The target was a PepSY domain-containing protein, possibly just one domain of it. The site on it spanned the N-terminal helices, an exposed strand with its neighbouring loops, and the C-terminal tail.

Target sequence: MEELYKMIEDKIYASGYKGTISGEEIYDEICDEIEDKEEGSYIFMSKKEDDVIYEYKIDVMEEQFNLSYLDIKADGKTYHVDFDN

Starting minibinder, 75 residues: MKKVEITEIGENVFAVEKESGDIRLRVLAWEEDGGYRIVKIYFYENGSERMVFFRERFSKEEALEKMEEIIEEFQ

Folding the sequences together gives this model.
């Protein structure tokens, strides 16, 4: 699964964010959050070390889900990472 | 005409892809927690990607069948 995790990380670094990230941790966190959700669009937040906050928008469908965006809030700045086209 | 061909690209990691028009679809399946997960990755001309995940885990046989179905139906 290194291919998938690297794709997630590369999109985040393309936003200009320079902090440490883990595509695997992001993927796992999303899966845990939506495990029992019905269809809909959800926004959830995760506080990380050093007062960094991730905000995810996840679109959940009957059989599928996708990440719409990730906002990384660090040092008074917001790095918006668009995963939709 | 090339037939759909699923390839094992790593230990318990399978891939297949198809291009249709300006979009390339790559489907990955991998073992996780006693089952297989599937993701569809759409690659667009502008270099962007979109990832769409299946919520459930499949048996290996079901995952391979689903991968084949996804690629065959892709236009």
């Amino acid at each position: 699964m290194e291919e998938l995790y690297k794709m997630i990380e590369d999109k985040i670094y393309a936003s200009g964010y320079k902090g440490t990230i883990s595509g695997e941790e992001i993927y796992d966190e999303i899966c845990d959050e939506i495990e029992d959700k019905e269809e809909g669009s959800y926004i959830f937040m995760s506080k990380k070390e050093d007062d960094v906050i991730y905000e995810y928008k996840i679109d959940v469908m009957e059989e599928q889900f996708n990440l719409s965006y990730l906002d990384i809030k660090a040092d008074g700045k917001t790095y918006h990472v668009d995963f939709d086209n | 005409m090339k037939k759909v061909e699923i390839t094992e690209i790593g230990e318990n990691v399978f891939a297949v892809e198809k291009e249709s028009g300006d979009i390339r679809l790559r489907v990955l399946a991998w073992e996780e927690d006693g089952g297989y997960r599937i993701v569809k990755i759409y690659f667009y001309e502008n270099g962007s990607e979109r990832m769409v995940f299946f919520r459930e885990r499949f048996s290996k046989e079901e995952a391979l069948e689903k991968m084949e179905e996804i690629i065959e139906e892709f236009q």

All structures and binding effects described here came from a prediction model, and none from a laboratory experiment. A script chose the mutations, and each mutant was compared with the parent sequence, meaning the best design up to that point. Target residues are always labelled as such, and all others belong to the binder.

In the starting model, the binder laid its sheet across the site. Strands 3 and 4 faced target Met1, Glu3, Leu4, Met7 and Tyr27. Phe53 in strand 5 and Arg55 in the following loop formed backbone hydrogen bonds with target Phe65 and Glu63, respectively.

The first mutant, p.Arg37Val/p.Phe53Tyr, left computed binding about the same and was not kept. Valine in strand 4 could not reproduce the hydrogen bond from Arg37 to target Tyr27, so that bond appeared dispensable. Tyr53 preserved the phenylalanine's backbone pairing and its packing against target Leu4, Tyr27 and Phe65.

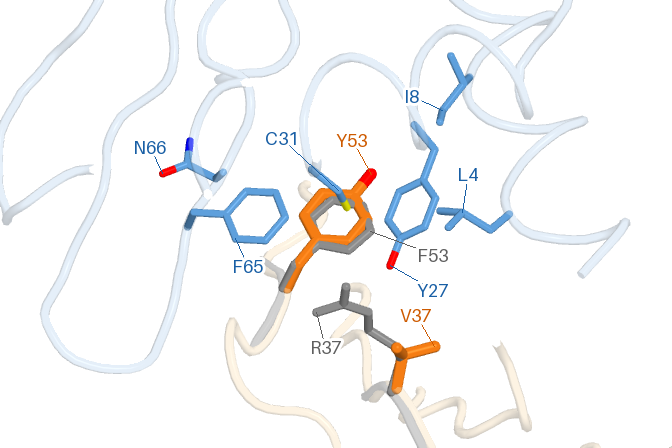
The p.Arg37Val/p.Phe53Tyr mutations near target Leu4, Tyr27 and Phe65, with old side chains gray, new ones orange and target residues blue. Dashes in these pictures mark polar contacts in a single prediction; the text follows the consensus of the predictions, so the two can differ.

The mutant p.Ile41Arg/p.Val52Leu was predicted to weaken binding. Ile41 in strand 4 had rested on target Met7, whereas arginine formed a salt bridge with target Glu3. Phe43 and Glu49 also lost touch with that methionine. Since Leu52 kept target Gln64 and added target Asn66, uncovering the methionine was the likelier cost.

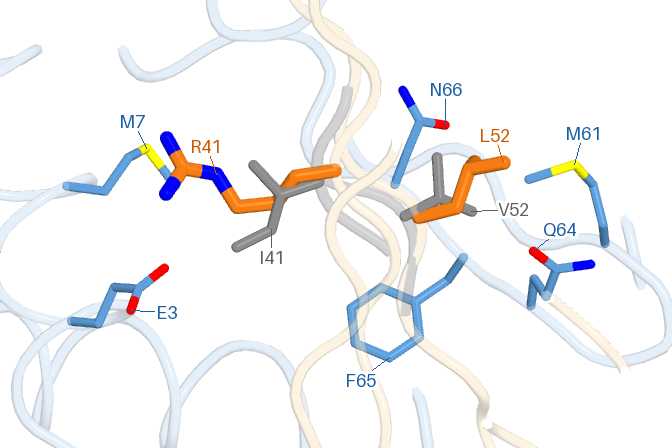
The p.Ile41Arg/p.Val52Leu mutations with target Glu3, Met7, Gln64 and Asn66.

With p.Arg50Lys/p.Met51Phe, the predicted effect was neutral. In strand 5, Lys50 lost the arginine's salt bridge to target Asp84. Met51 had touched target Ile8 and Phe83, and the phenylalanine ring lay against target Leu4, Met7, Lys11 and Phe83, suggesting room for a larger hydrophobic group. The parent sequence stayed.

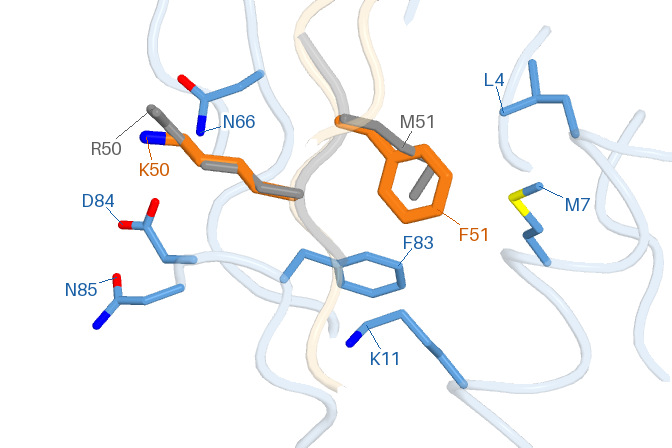
The p.Arg50Lys/p.Met51Phe mutations among target Leu4, Met7, Phe83 and Asp84.

Computed binding went down with p.Val52Tyr/p.Arg55Asn. The long Arg55 side chain had hydrogen bonded to the backbone of target Ile34, Lys37 and Met61, and asparagine reached only the last of these. Tyr52 meanwhile left target Gln64 for target Met61 and Asn66. The shorter reach at position 55 was a plausible cause, though it was not tested alone.

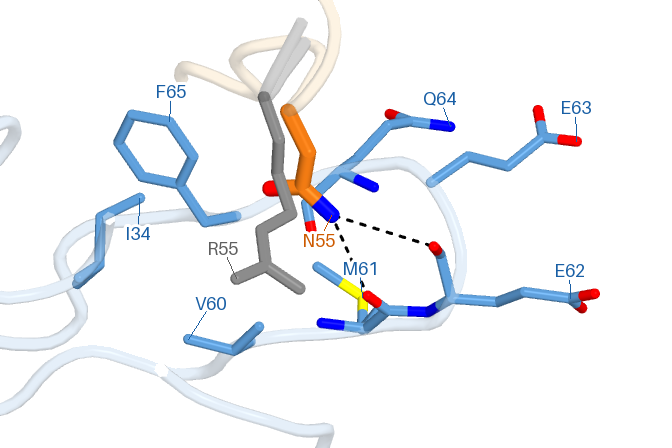
The p.Arg55Asn mutation beside target Ile34, Met61 and Glu63.

For p.Met51Ser/p.Arg55Val, the predicted effect was strongly negative. The model could not place this binder reliably, so no new contacts could be read. Chemically, serine offered little to replace the methionine's hydrophobic packing, and valine had no side-chain donors to replace the arginine's hydrogen bonds.

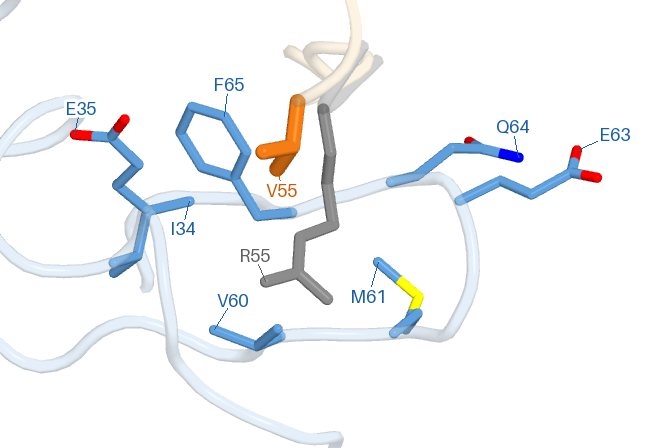
The p.Arg55Val mutation, overlaid on the parent sequence's pose, near target Ile34, Val60 and Met61.

The pair p.Leu28Lys/p.Phe54Tyr was predicted to be damaging. In strand 3, Leu28 had lain against target Met1 and Glu3, and lysine exchanged this for a salt bridge to that glutamate. Phe43 also came away from target Met7. Tyr54 retained target Gln64 and added target Glu63, so the result again hinted that ion pairs could not repay lost packing.

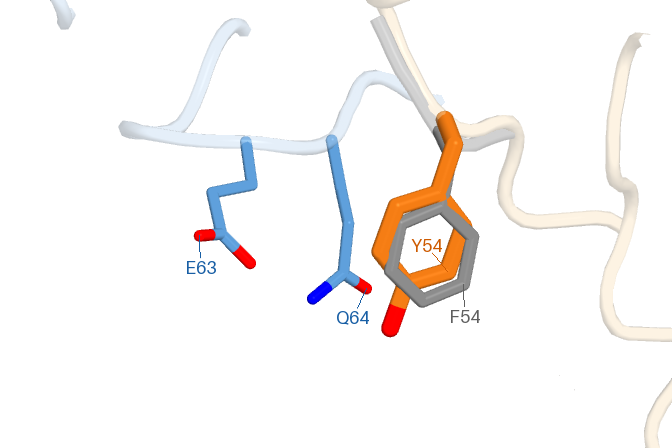
The p.Phe54Tyr mutation next to target Glu63 and Gln64.

Introducing p.Arg26Lys/p.Phe43Asp lowered computed binding. Arg26 in strand 3 had paired with target Glu3, and Phe43 in strand 4 had covered target Met7. Neither replacement held a stable contact. Either loss could have mattered, and aspartate seemed a poor match for a methionine near an acidic residue.

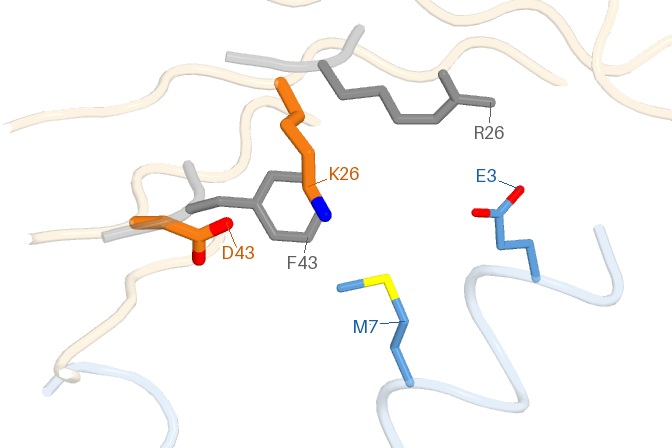
The p.Arg26Lys/p.Phe43Asp mutations with target Glu3 and Met7.

The mutant p.Tyr44Leu/p.Val52Thr was predicted to be tolerated, without displacing the parent sequence. Leu44 in strand 4 only grazed target Asn85, where tyrosine had packed. Threonine, similar in shape to valine, stayed on target Gln64 and added a hydrogen bond to target Asn66, with no net benefit for the pair.

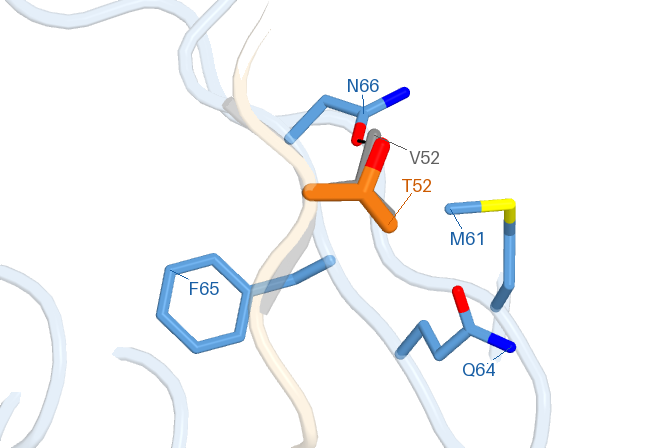
The p.Val52Thr mutation beside target Gln64 and Asn66.

The pair p.Glu49Asp/p.Glu65Lys was predicted to strengthen binding. The shorter Asp49 in strand 5 kept the salt bridge to target Lys11 but gave up the glutamate's other contacts with target Met7 and Lys11, while Met51 gained packing against that lysine. Position 65, in the binder's helix, had no lasting contact before or after. The contacts did not explain the gain well. Both mutations were carried into the new parent sequence.

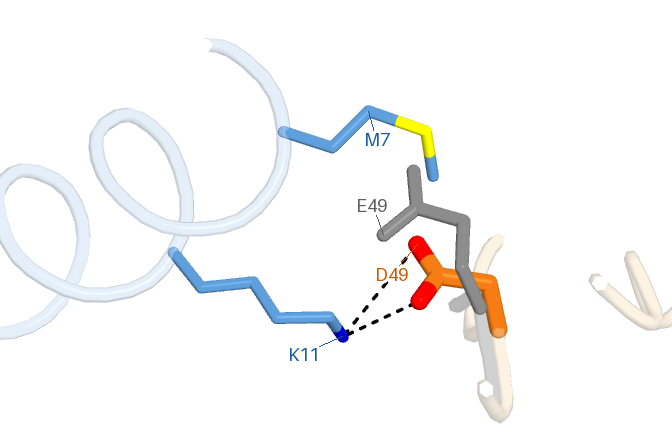
The p.Glu49Asp mutation with target Met7 and Lys11.

With p.Leu28Glu/p.Ile41Thr, computed binding fell sharply. Glu28 merely brushed target Met1 and Glu3, and Thr41 scarcely reached target Met7, all of which the old side chains had packed against. The salt bridge from Arg26 to target Glu3 also disappeared. Making this patch polar, with one acid beside another, probably undermined it.

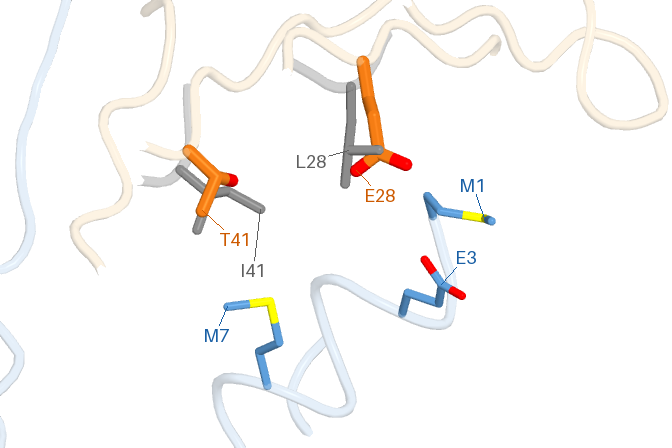
The p.Leu28Glu/p.Ile41Thr mutations with target Met1, Glu3 and Met7.

The mutant p.Met51Lys/p.Lys66Asn was predicted to weaken binding greatly. In the parent sequence, Met51 sat among target Met7, Ile8 and Lys11, whereas Lys51 lay against target Leu4 and Met7. In the helix, Asn66 lost only a marginal contact with target Glu63. A positive charge in hydrophobic surroundings, close to a target lysine, was the more likely culprit.

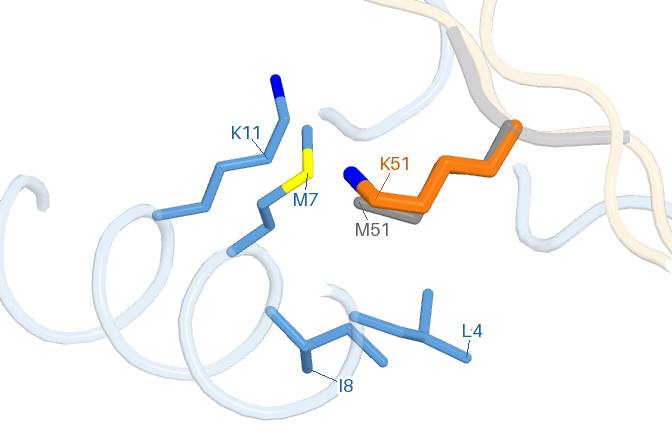
The p.Met51Lys mutation among target Leu4, Met7, Ile8 and Lys11.

Computed binding hardly moved with p.Gly10Glu/p.Arg50Lys, and neither mutation was kept. Arg50 had only fleeting contacts in this parent sequence, and lysine formed a salt bridge with target Asp84. Glu10 in strand 1 put a negative charge near target Glu2, where glycine had made no contact.

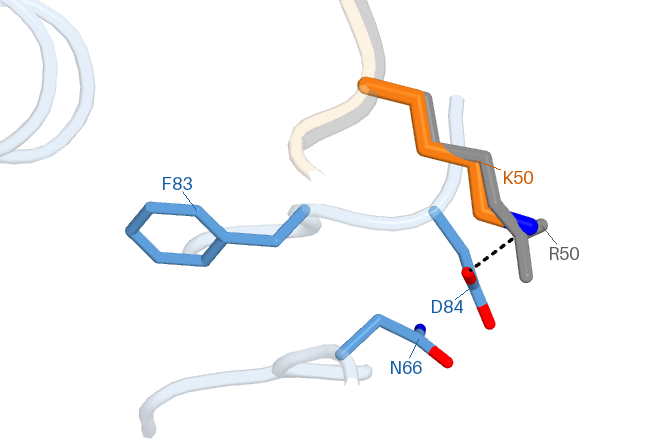
The p.Arg50Lys mutation near target Asn66, Phe83 and Asp84.

The related mutant p.Asp22Asn/p.Arg50Lys had a neutral predicted effect and was also left behind. Loop position 22 stayed clear of the target, and Lys50 again paired with target Asp84. With no new repulsion to offset it this time, that salt bridge appeared to be worth little.

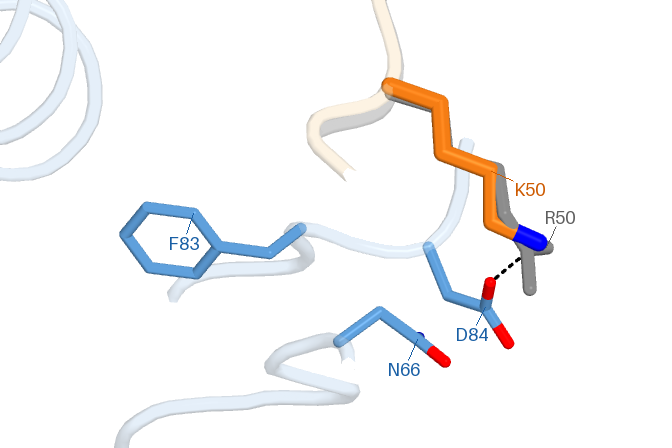
The p.Arg50Lys mutation in this mutant, with target Asn66, Phe83 and Asp84.

The combination p.Met51Tyr/p.Phe54His was predicted to be severely damaging. Tyr51 touched target Leu4, Met7, Lys11 and Phe83, just as phenylalanine had earlier, and His54 stayed on target Gln64. Elsewhere, Val13 and Leu28 lost target Met1. Burying the tyrosine hydroxyl may have been costly, but the local contacts did not account for so large a drop, and histidine could have contributed.

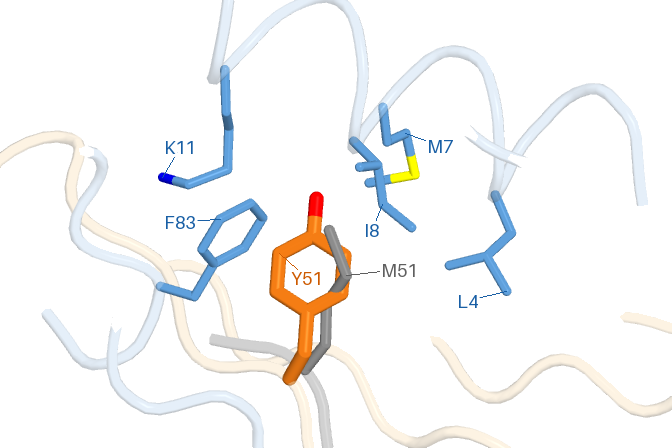
The p.Met51Tyr mutation among target Leu4, Met7, Lys11 and Phe83.

For p.Tyr44Leu/p.Asp49Tyr, computed binding stayed level, so the parent sequence stood. Tyr49 replaced the salt bridge with packing on target Met7 and Lys11 and hydrogen bonds involving the backbone. Leu44 settled against target Asn85, which Tyr44 had by then only skimmed. These gains may have balanced the lost charge pair.

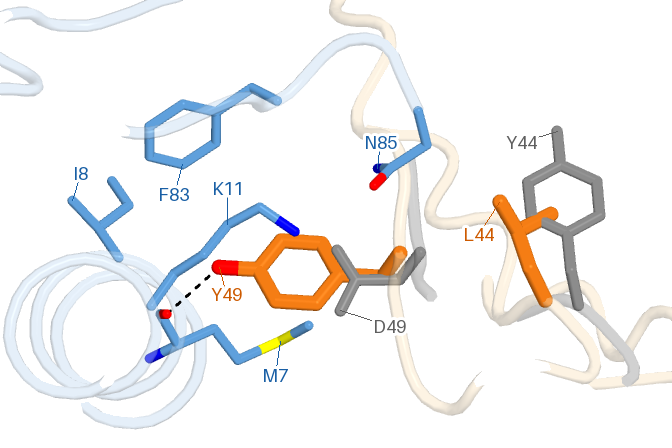
The p.Tyr44Leu/p.Asp49Tyr mutations with target Met7, Lys11 and Asn85.

The predicted effect of p.Leu28Ile/p.Asp49Glu was negative. Isoleucine, which branches closer to the backbone than leucine, made only glancing contact with target Met1 and Glu3. The restored Glu49 lay along target Met7 and Lys11 without the aspartate's salt bridge. This fitted a preference for aspartate over glutamate, but looser packing at position 28 could equally have been responsible.

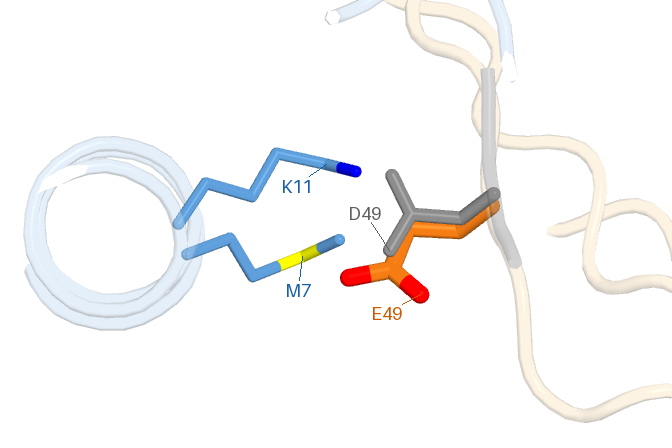
The p.Asp49Glu mutation beside target Met7 and Lys11.

With p.Glu32Lys/p.Met51Ile, computed binding went up. Glu32 in strand 3 had sat near the like charge of target Asp28. Lysine turned that into salt bridges with target Glu24 and Asp28 and leaned on target Tyr27, while Trp30 gained a hydrogen bond to target Tyr5. Ile51 remained hydrophobic but kept only target Met7 of the methionine's partners. The charge reversal was the more persuasive explanation, although no mutant isolated it. Both mutations entered the parent sequence.

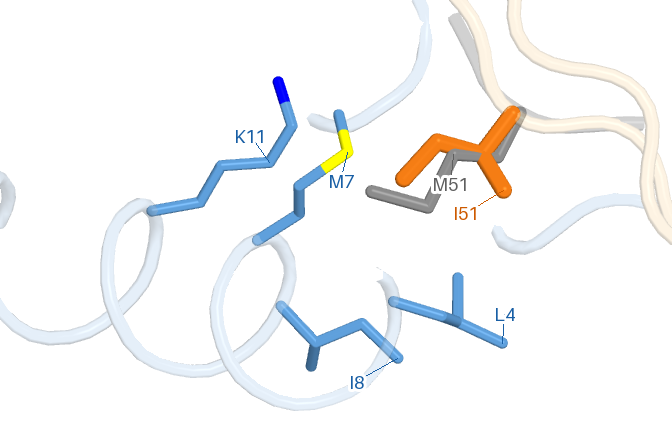
The p.Met51Ile mutation among target Leu4, Met7, Ile8 and Lys11.

The pair p.Arg26Pro/p.Ile41His was predicted to weaken binding substantially. Proline removed the arginine's packing and salt bridge with target Glu3. His41 still touched target Met7, but Leu28 and Phe43 both lost their packing. Proline lacks a backbone NH and fits strands poorly, so distortion of the sheet may have spread the damage.

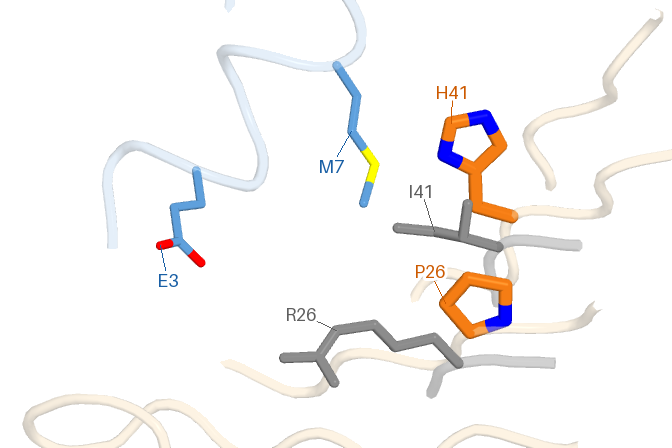
The p.Arg26Pro/p.Ile41His mutations with target Glu3 and Met7.

The mutant p.Lys2Ser/p.Phe54Leu was predicted to be tolerated but was not adopted. Position 2, near the binder's N-terminus, was out of steady contact in both forms. Leu54 only brushed target Glu63, Gln64 and Phe65, suggesting that the phenylalanine's packing on that glutamine was not essential.

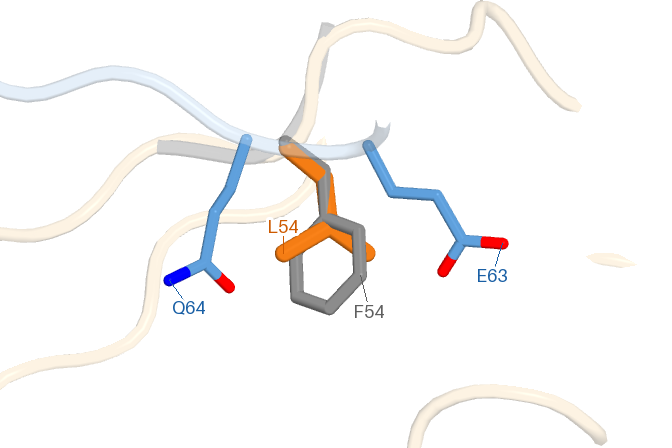
The p.Phe54Leu mutation next to target Glu63 and Gln64.

The best design overall therefore carried p.Glu32Lys/p.Glu49Asp/p.Met51Ile/p.Glu65Lys. Its predicted binding was far better than that of the starting design, and its interface was modelled with confidence.

Final sequence: MKKVEITEIGENVFAVEKESGDIRLRVLAWEKDGGYRIVKIYFYENGSDRIVFFRERFSKEEALKKMEEIIEEFQ

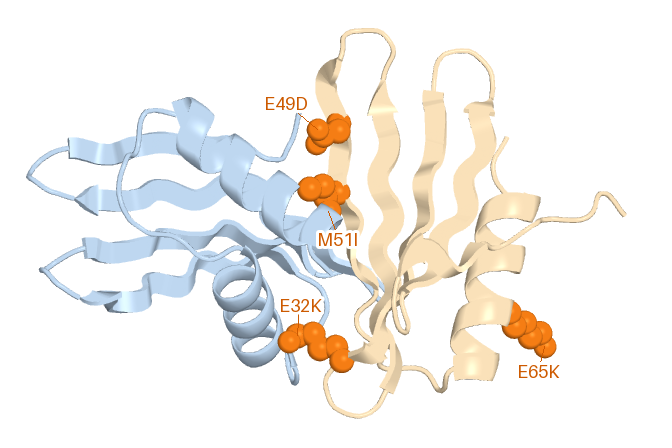
The whole final complex, with the target pale blue, the binder pale orange and the side chains that differ from the start as orange spheres.

Taken together, the predictions favored a sheet with a hydrophobic face over the target's first helix: Leu28 on target Met1 and Glu3, and Ile41, Phe43 and position 51 on target Met7. Methionine, phenylalanine and isoleucine were all accommodated at 51. Trp30, which was never varied, and an aromatic residue at 53 covered target Leu4 and Tyr27. Backbone pairing with target Glu63 and Phe65 held the sheet's edge, alongside the long reach of Arg55.

Around that core, the predictions favored complementary charges: Arg26 for target Glu3, Lys32 for target Glu24 and Asp28, and Asp49 for target Lys11, where tyrosine was also tolerated. Positions 37, 44 and 50 accepted the substitutions tried, as did 52 with threonine and 54 with leucine. Because the mutations came in pairs, these individual preferences remained inferences. The choices to avoid, as far as the predictions went, were polar or charged side chains at 28, 41, 43 and 51, proline in strand 3, and a short replacement for Arg55.